User: The target is a MOFRL domain-containing protein from Pseudomonadota, possibly just one domain of it: MLVVGVRLRGLGLETVIASAALSLEAAAAHSLSVGMDAIILSDSIEGEARDVGQVHAAIAREIALRDRPFTKPILLLSGGETTVTFGSAPYGRGGRNSTFLLSFALGIQGFHSIHALAADTDGIDGSQANAGAFADGASVMRMRAAGIDAKKKLLGHDSWAAFEAIGDLLTTGPTGTNVNDFRAVMLR

The starting binder is a 63-residue minibinder: MTRAEQRDRAWKKTKPIAKKAMKKERKKLKKKLKKMSEKALQTSIFNLAALMALFQLVEEDDQ

Folding the sequences together gives this model.
């Protein structure tokens, strides 16, 4: 049973660094308190949200299929600011968290033991009436049943609408703060 | 109940619980940190509440 603790250091940027580490540490502690081990992957994962989603999906599939590098049940926690690069085409409603999560959802199709959320407290997602979304191994199937082509929505930067269509938005209203992205992947 | 209503109910239930938990965590770290910004605290509350909601929703789906 792995317990991951991240202790804060007394460094000069403690307030900003402390809130990111504290958020992930509190999440890990909650998971442990309800009987699920938690691993903090990192609080500083950056890069293109679509690619970060694919990497997280690959890790989740490996654990789901082979119990490595961690044994189920396990909660993976991830933080850090991702980016969304828009191409030359018009784009829809989607931010870095919904883009990450839709890319992730595509990568975990059929893995019904995988559940996830992605949230932040500001940004494109925070400018909407929500702060994130939930996904699982049936998300893409539910999107198809609702007439949504998940891959097309991802490529069209319209990931928010895809989660809205299946009722999986986390609705919180604008928050006015932007510390970092929060990502949780539950493997059972 | 719709999926959207289920998520909203879970959020409303878990947000005050997370608020209490994060204030407790902030207090525990007080001696090592001189000040935690209110924005950082609110961000942490929202993230923890979202995680608590995920656990609750997964439990409800299992039933």
């Amino acid at each position: 049973m792995l317990v991951v603790g991240v202790r804060l250091r007394g460094l000069g940027l403690e307030t900003v660094i402390a809130s990111a580490a504290l958020s992930l540490e509190a999440a890990a502690a909650h998971s442990l308190s309800v009987g699920m081990d938690a691993i903090i992957l990192s609080d500083s994962i950056e890069g293109e949200a679509r690619d970060v989603g694919q990497v997280h999906a690959a890790i989740a599939r490996e654990i789901a299929l082979r119990d490595r590098p961690f044994t189920k049940p396990i909660l993976l926690l991830s933080g850090g600011e991702t980016t969304v690069t828009f191409g030359s085409a018009p784009y829809g409603r989607g931010g870095r968290n919904s883009t990450f999560l839709l890319s992730f959802a595509l990568g975990i199709q059929g893995f019904h033991s995988i559940h996830a959320l992605a949230a932040d407290t500001d940004g494109i997602d925070g400018s909407q009436a929500n702060a994130g979304a939930f996904a699982d191994g049936a998300s893409v199937m539910r999107m198809r049943a609702a007439g949504i082509d998940a891959k097309k929505k991802l490529l069209g930067h319209d990931s928010w609408a895809a989660f809205e269509a299946i009722g999986d938005l986390l609705t919180t209203g604008p928050t006015g703060t932007n510390v970092n992205d929060f990502r949780a992947v539950m493997l059972r | 109940m719709t999926r959207a209503e289920q998520r909203d109910r879970a959020w409303k239930k878990t947000k005050p619980i997370a608020k209490k938990a994060m204030k407790k965590e902030r207090k525990k770290l007080k001696k090592k940190l001189k000040k935690m910004s209110e924005k950082a605290l609110q961000t942490s509350i929202f993230n923890l509440a979202a995680l608590m909601a995920l656990f609750q929703l997964v439990e409800e789906d299992d039933q």

Where do they meet?

Expert: The binder has two helices joined by a loop. Its second helix lies across target strands bearing Leu117, Phe134, Phe182 and Met186, beside the target helix carrying Ser23 and His30. Its first helix reaches the target loop around Asp168 and Leu170. All structures and binding effects here, however plausible, are computed and not measured.

User: What are A50M, V58I and D62E together likely to do to binding?

Expert: Likely enhance it, and this variant becomes the incumbent. Binder Ala50 touches only target Leu117, whereas Met50 also reaches Leu170 and Phe182, plausibly filling hydrophobic space. Ile58 keeps valine's contacts with target His115 and Met186 but not Arg188, and Glu62 preserves the salt bridge to Arg188. No single mutation can take the credit.

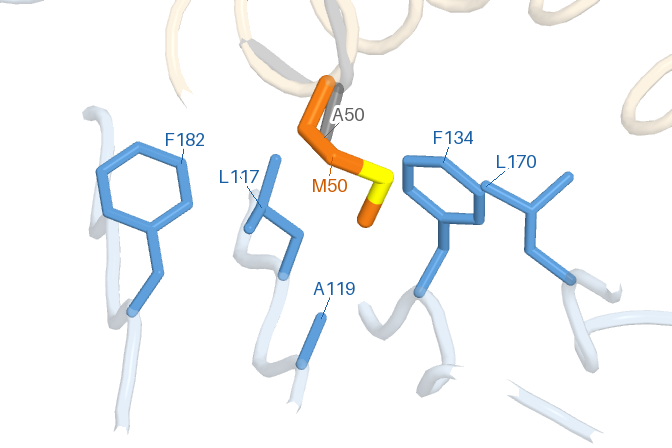
A50M near target Leu117, Leu170 and Phe182, with the old side chain gray, the new one orange and target residues blue. The close-ups each come from a single predicted structure, whose polar contacts are dashed; the description keeps to bonds found in a majority of the models.

User: If we swap in F46V, does the binder hold on any differently?

Expert: Not really; predicted binding is about the same, so the incumbent stays. Binder Phe46 spreads over target Ala119, Asp120, Thr121, Ala131, Thr172 and Thr175, while valine reaches only Thr175. Binder Met50 and Leu54 pick up target Ala119 and Ala116, respectively, which may compensate.

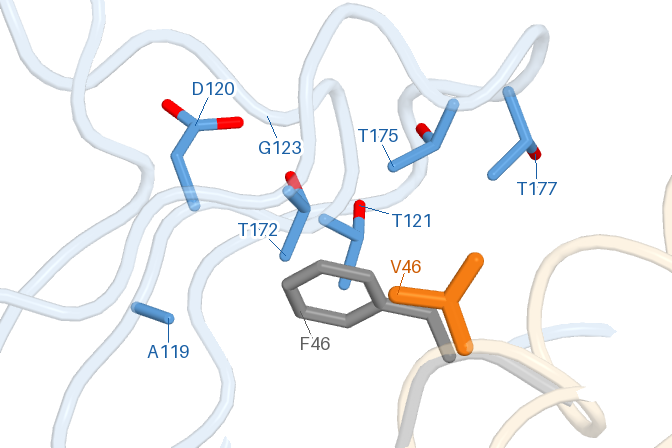
F46V near target Asp120, Thr121 and Thr175.

User: Is combining M22E, T43S and N47S bad news for binding?

Expert: Yes, very bad news in the prediction. In the incumbent, binder Met22 rests on target Ala26, Thr43 touches Ser23 and Thr121 and hydrogen-bonds to Thr177, and Asn47 bonds to Ser23 and touches Phe182. The variant has no reliable placement, so its contacts cannot show which mutation is responsible.

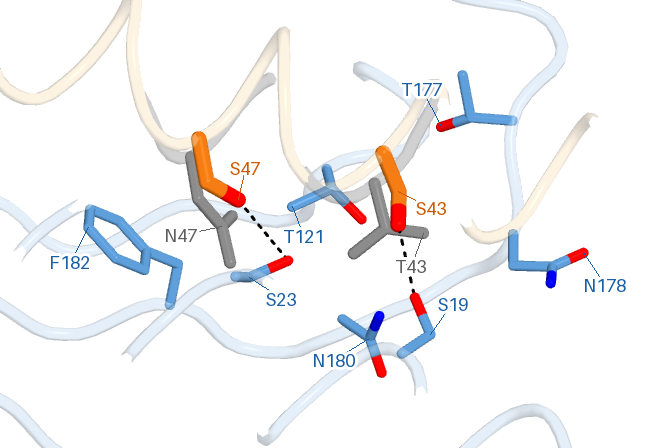
T43S and N47S near target Ser23, Thr177 and Phe182.

User: Give me a call on I58M: keep, cut, or indifferent?

Expert: Cut; predicted binding worsens. Binder Ile58 sits against target His115 and Met186, and with methionine the binding mode becomes uncertain. A compact, branched side chain may fit there better than a long, flexible one.

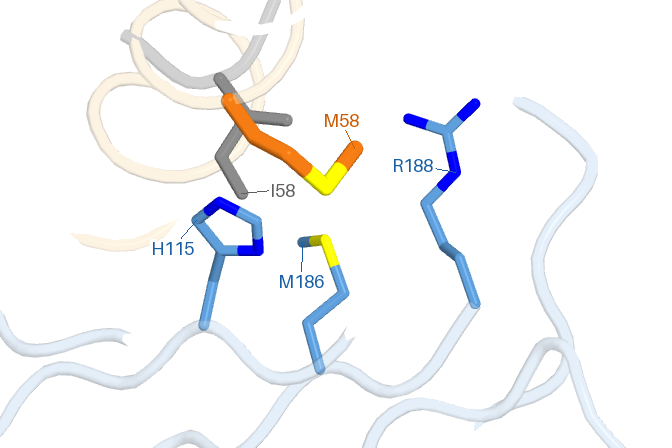
I58M near target His115, Met186 and Arg188.

User: What's S44D likely to do?

Expert: Likely diminish binding sharply. Binder Ser44 lies against target Ser23, and the aspartate variant finds no convincing position. A larger, charged group may be hard to accommodate where it would have to shed water.

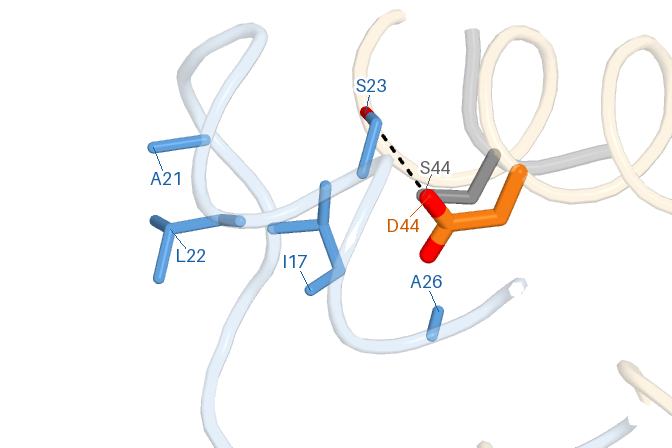
S44D near target Leu22, Ser23 and Ala26.

User: With S44A instead, is the hold any different?

Expert: Not really; it is predicted to match the incumbent, which stays. Binder Ala44 meets target Ser23 just as serine does. Together with the aspartate result, this suggests that being small and uncharged matters more than having a hydroxyl.

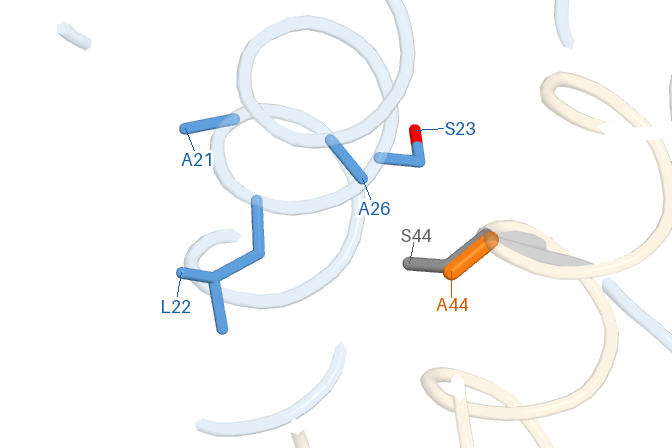
S44A near target Leu22, Ser23 and Ala26.

User: Are R7D, M50Y and I58D together bad news?

Expert: Yes, a large predicted loss, with no dependable arrangement of the complex. Binder Arg7 forms a salt bridge with target Asp168, which aspartate could repel. Tyrosine may crowd binder Met50's space by target Leu117 and Phe182, and Asp58 brings charge to a hydrophobic contact with target Met186. Any of these could contribute.

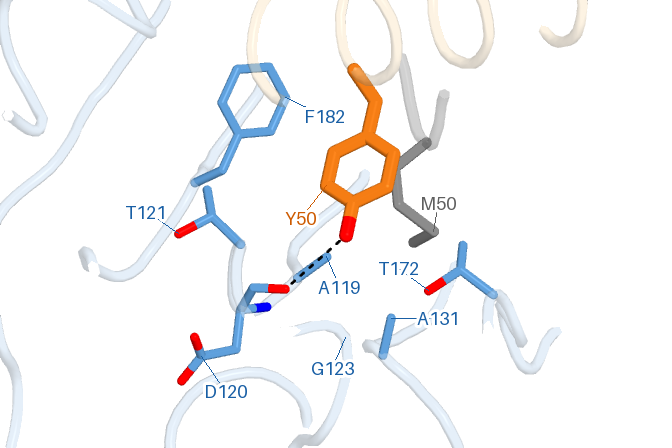
M50Y near target Ala119, Thr172 and Phe182.

User: Your call on M36A?

Expert: Cut; predicted binding falls steeply. Met36, in the binder's loop, touches target Ala21, and the alanine variant cannot be placed with confidence. That modest contact hardly explains so large a loss, though methionine may also support the loop's shape.

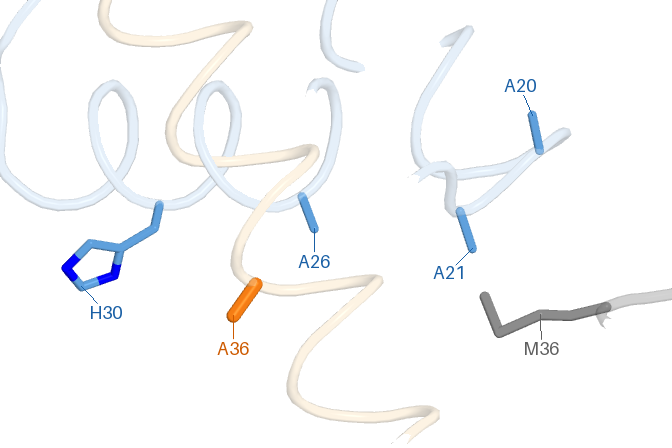
M36A laid onto the earlier design's pose, near target Ala20 and Ala21.

User: What are T43M, L54V and E62N likely to do?

Expert: Likely diminish binding, and the variant's placement is uncertain. Methionine lacks the hydroxyl that binder Thr43 can offer target Thr177. Valine has less reach than binder Leu54 toward target Leu117 and Phe134, and neutral Asn62 cannot form the salt bridge to target Arg188. Their effects cannot be separated.

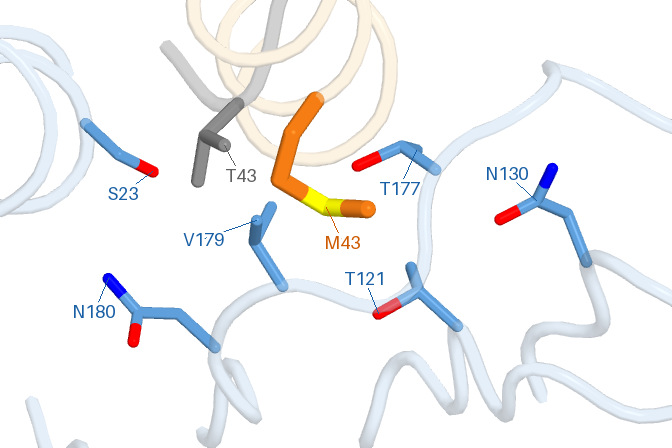
T43M near target Ser23, Thr121 and Thr177.

User: If we swap in A4V, R7K and L54H, does the hold change?

Expert: Yes, it is predicted to weaken greatly, leaving no trustworthy binding mode. Binder Ala4 makes a backbone hydrogen bond with target Gly167, close quarters for a valine. Lys7 keeps the charge but lacks arginine's flat end group for target Phe134 and Asp168, while His54 brings polarity to a hydrophobic patch. Which matters most is unresolved.

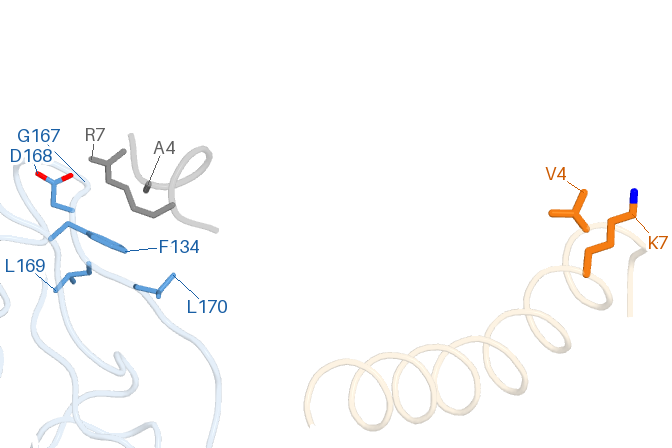
R7K and A4V laid onto the earlier design's pose, near target Phe134, Gly167 and Asp168.

User: Is N47S on its own bad news?

Expert: No, it is predicted to be very good news, and this variant is the new incumbent. Binder Ser47 keeps the contact with target Phe182 but gives up asparagine's hydrogen bond to Ser23. Elsewhere, binder Leu33 gains a backbone hydrogen bond with target Thr15, and Lys34 meets Ile17. Perhaps the smaller residue lets the binder settle more comfortably. The earlier loss with M22E and T43S therefore seems to involve one or both of those partners.

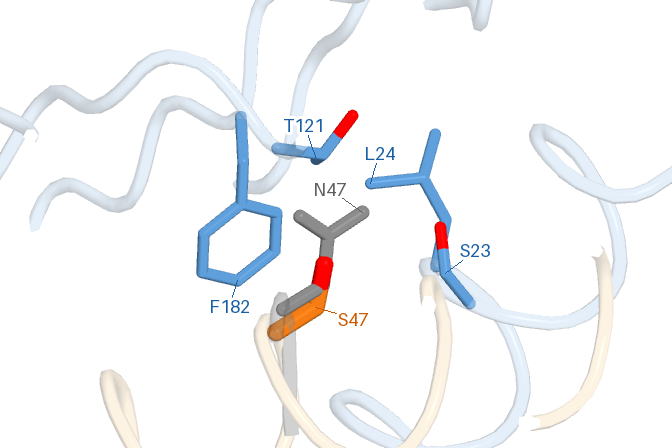
N47S near target Ser23, Thr121 and Phe182.

User: Keep, cut, or indifferent on D8Q, K39N and F46V together?

Expert: Cut; predicted binding is much worse. Binder Gln8 gains a hydrogen bond to the backbone of target Thr171, but Asn39 loses lysine's bond to Asn178, and Val46 retains only Thr121 and Thr175 from the ring's broad footprint. Binder Leu33 also loses its bond with target Thr15. This variant alone cannot apportion the loss.

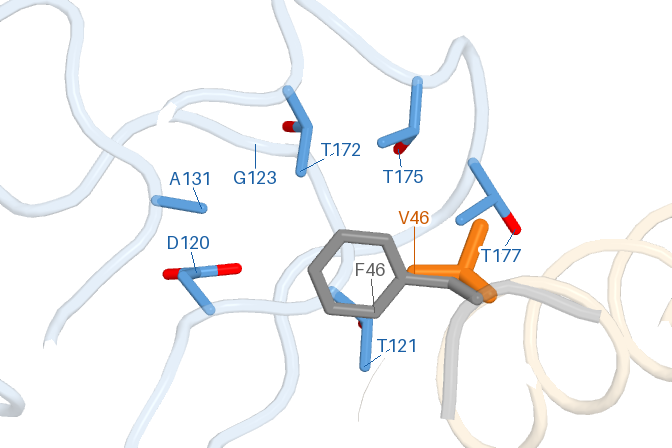
F46V near target Asp120, Thr121 and Thr175.

User: What's K39N alone likely to do?

Expert: Likely diminish binding. Binder residue 39 keeps its backbone hydrogen bond to target Thr177 but loses the bond to Asn178, perhaps because asparagine is too short. The loss is smaller than the triple variant's.

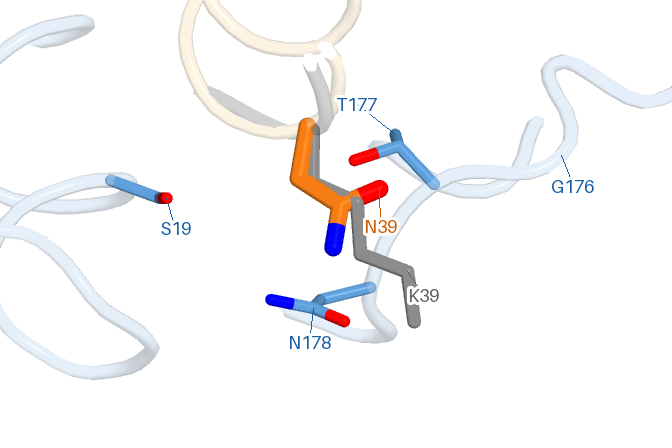
K39N near target Thr177 and Asn178.

User: With K35N, S47G and L57H swapped in, does the binder hold on differently?

Expert: Yes, it loses some hold in the prediction, and it shifts position. Binder Lys35 makes backbone bonds with target Thr15 and Ile17, whereas Asn35 pairs with Glu14 and Val16. Gly47 only grazes target Phe182, while His57 still meets Phe134 as leucine does. Binder Arg3, Trp11 and Met22 each lose a contact too, so the cost may be spread widely.

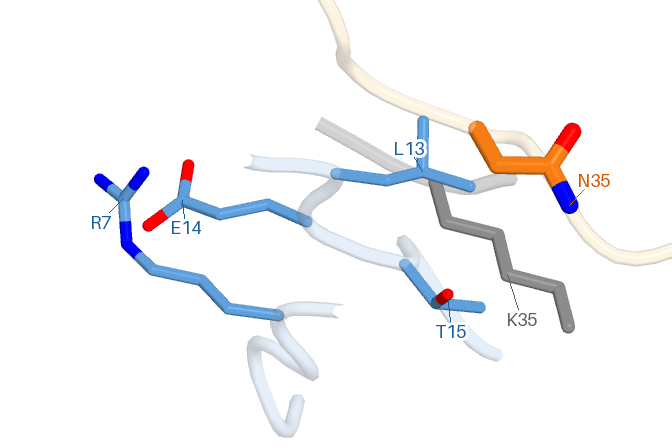
K35N near target Leu13, Glu14 and Thr15.

User: Is F46V alone bad news for the present incumbent?

Expert: Yes, predicted binding drops sharply. Binder Val46 touches target Thr121 and Thr175 but leaves Ala119, Asp120, Ala131 and Thr172. The same mutation is neutral alongside binder Asn47, so the ring's value appears to depend on whether Asn47 or Ser47 sits beside it. The contacts don't show why, since valine covers less of the target in both cases.

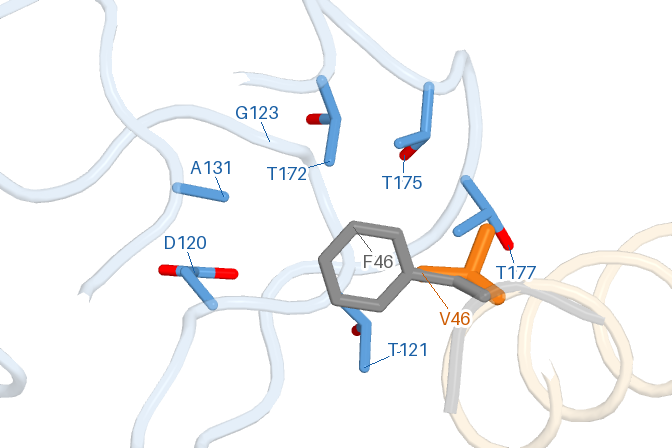
F46V near target Thr121, Ala131 and Thr172.

User: Give me a call on L33V, K35R and K39R together.

Expert: Cut; predicted binding worsens greatly. Binder Leu33 and Lys35 both make backbone bonds with target Thr15, while Val33 and Arg35 make no lasting target contact. Binder Arg39 preserves the bonds to target Thr177 and Asn178. That points toward the loop mutations, though neither is isolated.

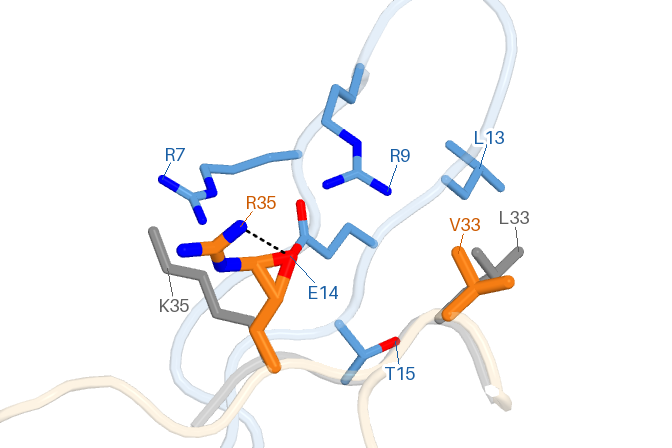
K35R and L33V near target Arg7, Glu14 and Thr15.

User: What's D8Q alone likely to do?

Expert: Likely enhance binding, and it is carried forward. Binder Asp8 just brushes target Leu170, whereas Gln8 rests against Thr171 and hydrogen-bonds to its backbone. Glutamine is longer and, unlike aspartate, can donate a hydrogen bond, which may explain the gain. Its earlier pairing with K39N and F46V apparently masks that benefit.

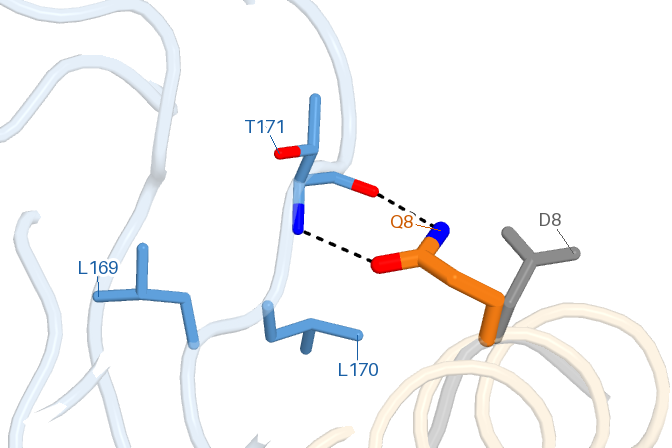
D8Q near target Leu170 and Thr171.

User: Which design is best overall?

Expert: This last incumbent, which carries D8Q, N47S, A50M, V58I and D62E. It is predicted to bind far better than the start, with a confidently modelled interface: MTRAEQRQRAWKKTKPIAKKAMKKERKKLKKKLKKMSEKALQTSIFSLAMLMALFQLIEEDEQ

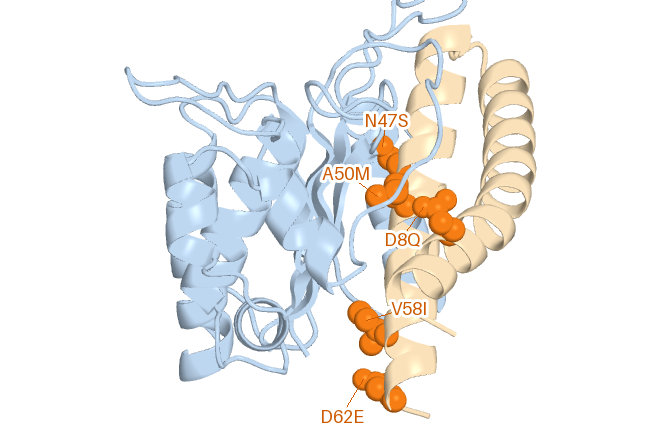
The final complex, with the target pale blue, the binder pale orange and side chains that differ from the start as orange spheres.

User: What does this target want from a binder?

Expert: The predictions favor a hydrophobic face on the binder's second helix. Met50 and Leu54 cover the patch around target Leu117, Leu51 and Phe55 meet the helix bearing Ala27 and His30, and branched Ile58 sits by Met186. Aromatic Phe46 fills the region around target Thr121 and Thr172. Among these larger residues, the predictions favor serine or alanine at binder position 44 and serine over asparagine at 47.

Polar contacts ring that core. Binder Arg3 and Arg7 pair with target Asp168, Glu62 with Arg188, and Thr43 with Thr177, though none is tested alone. Single mutations support Gln8, which reaches the backbone of target Thr171, and lysine over asparagine at 39. In the binder's loop, the predictions favor retaining Met36 and the backbone pairing with target Thr15.

They argue against aspartate at binder position 44, methionine at 58, alanine at 36, and valine at 46 once Ser47 is present. A mutation tolerated in one design can be costly in the next.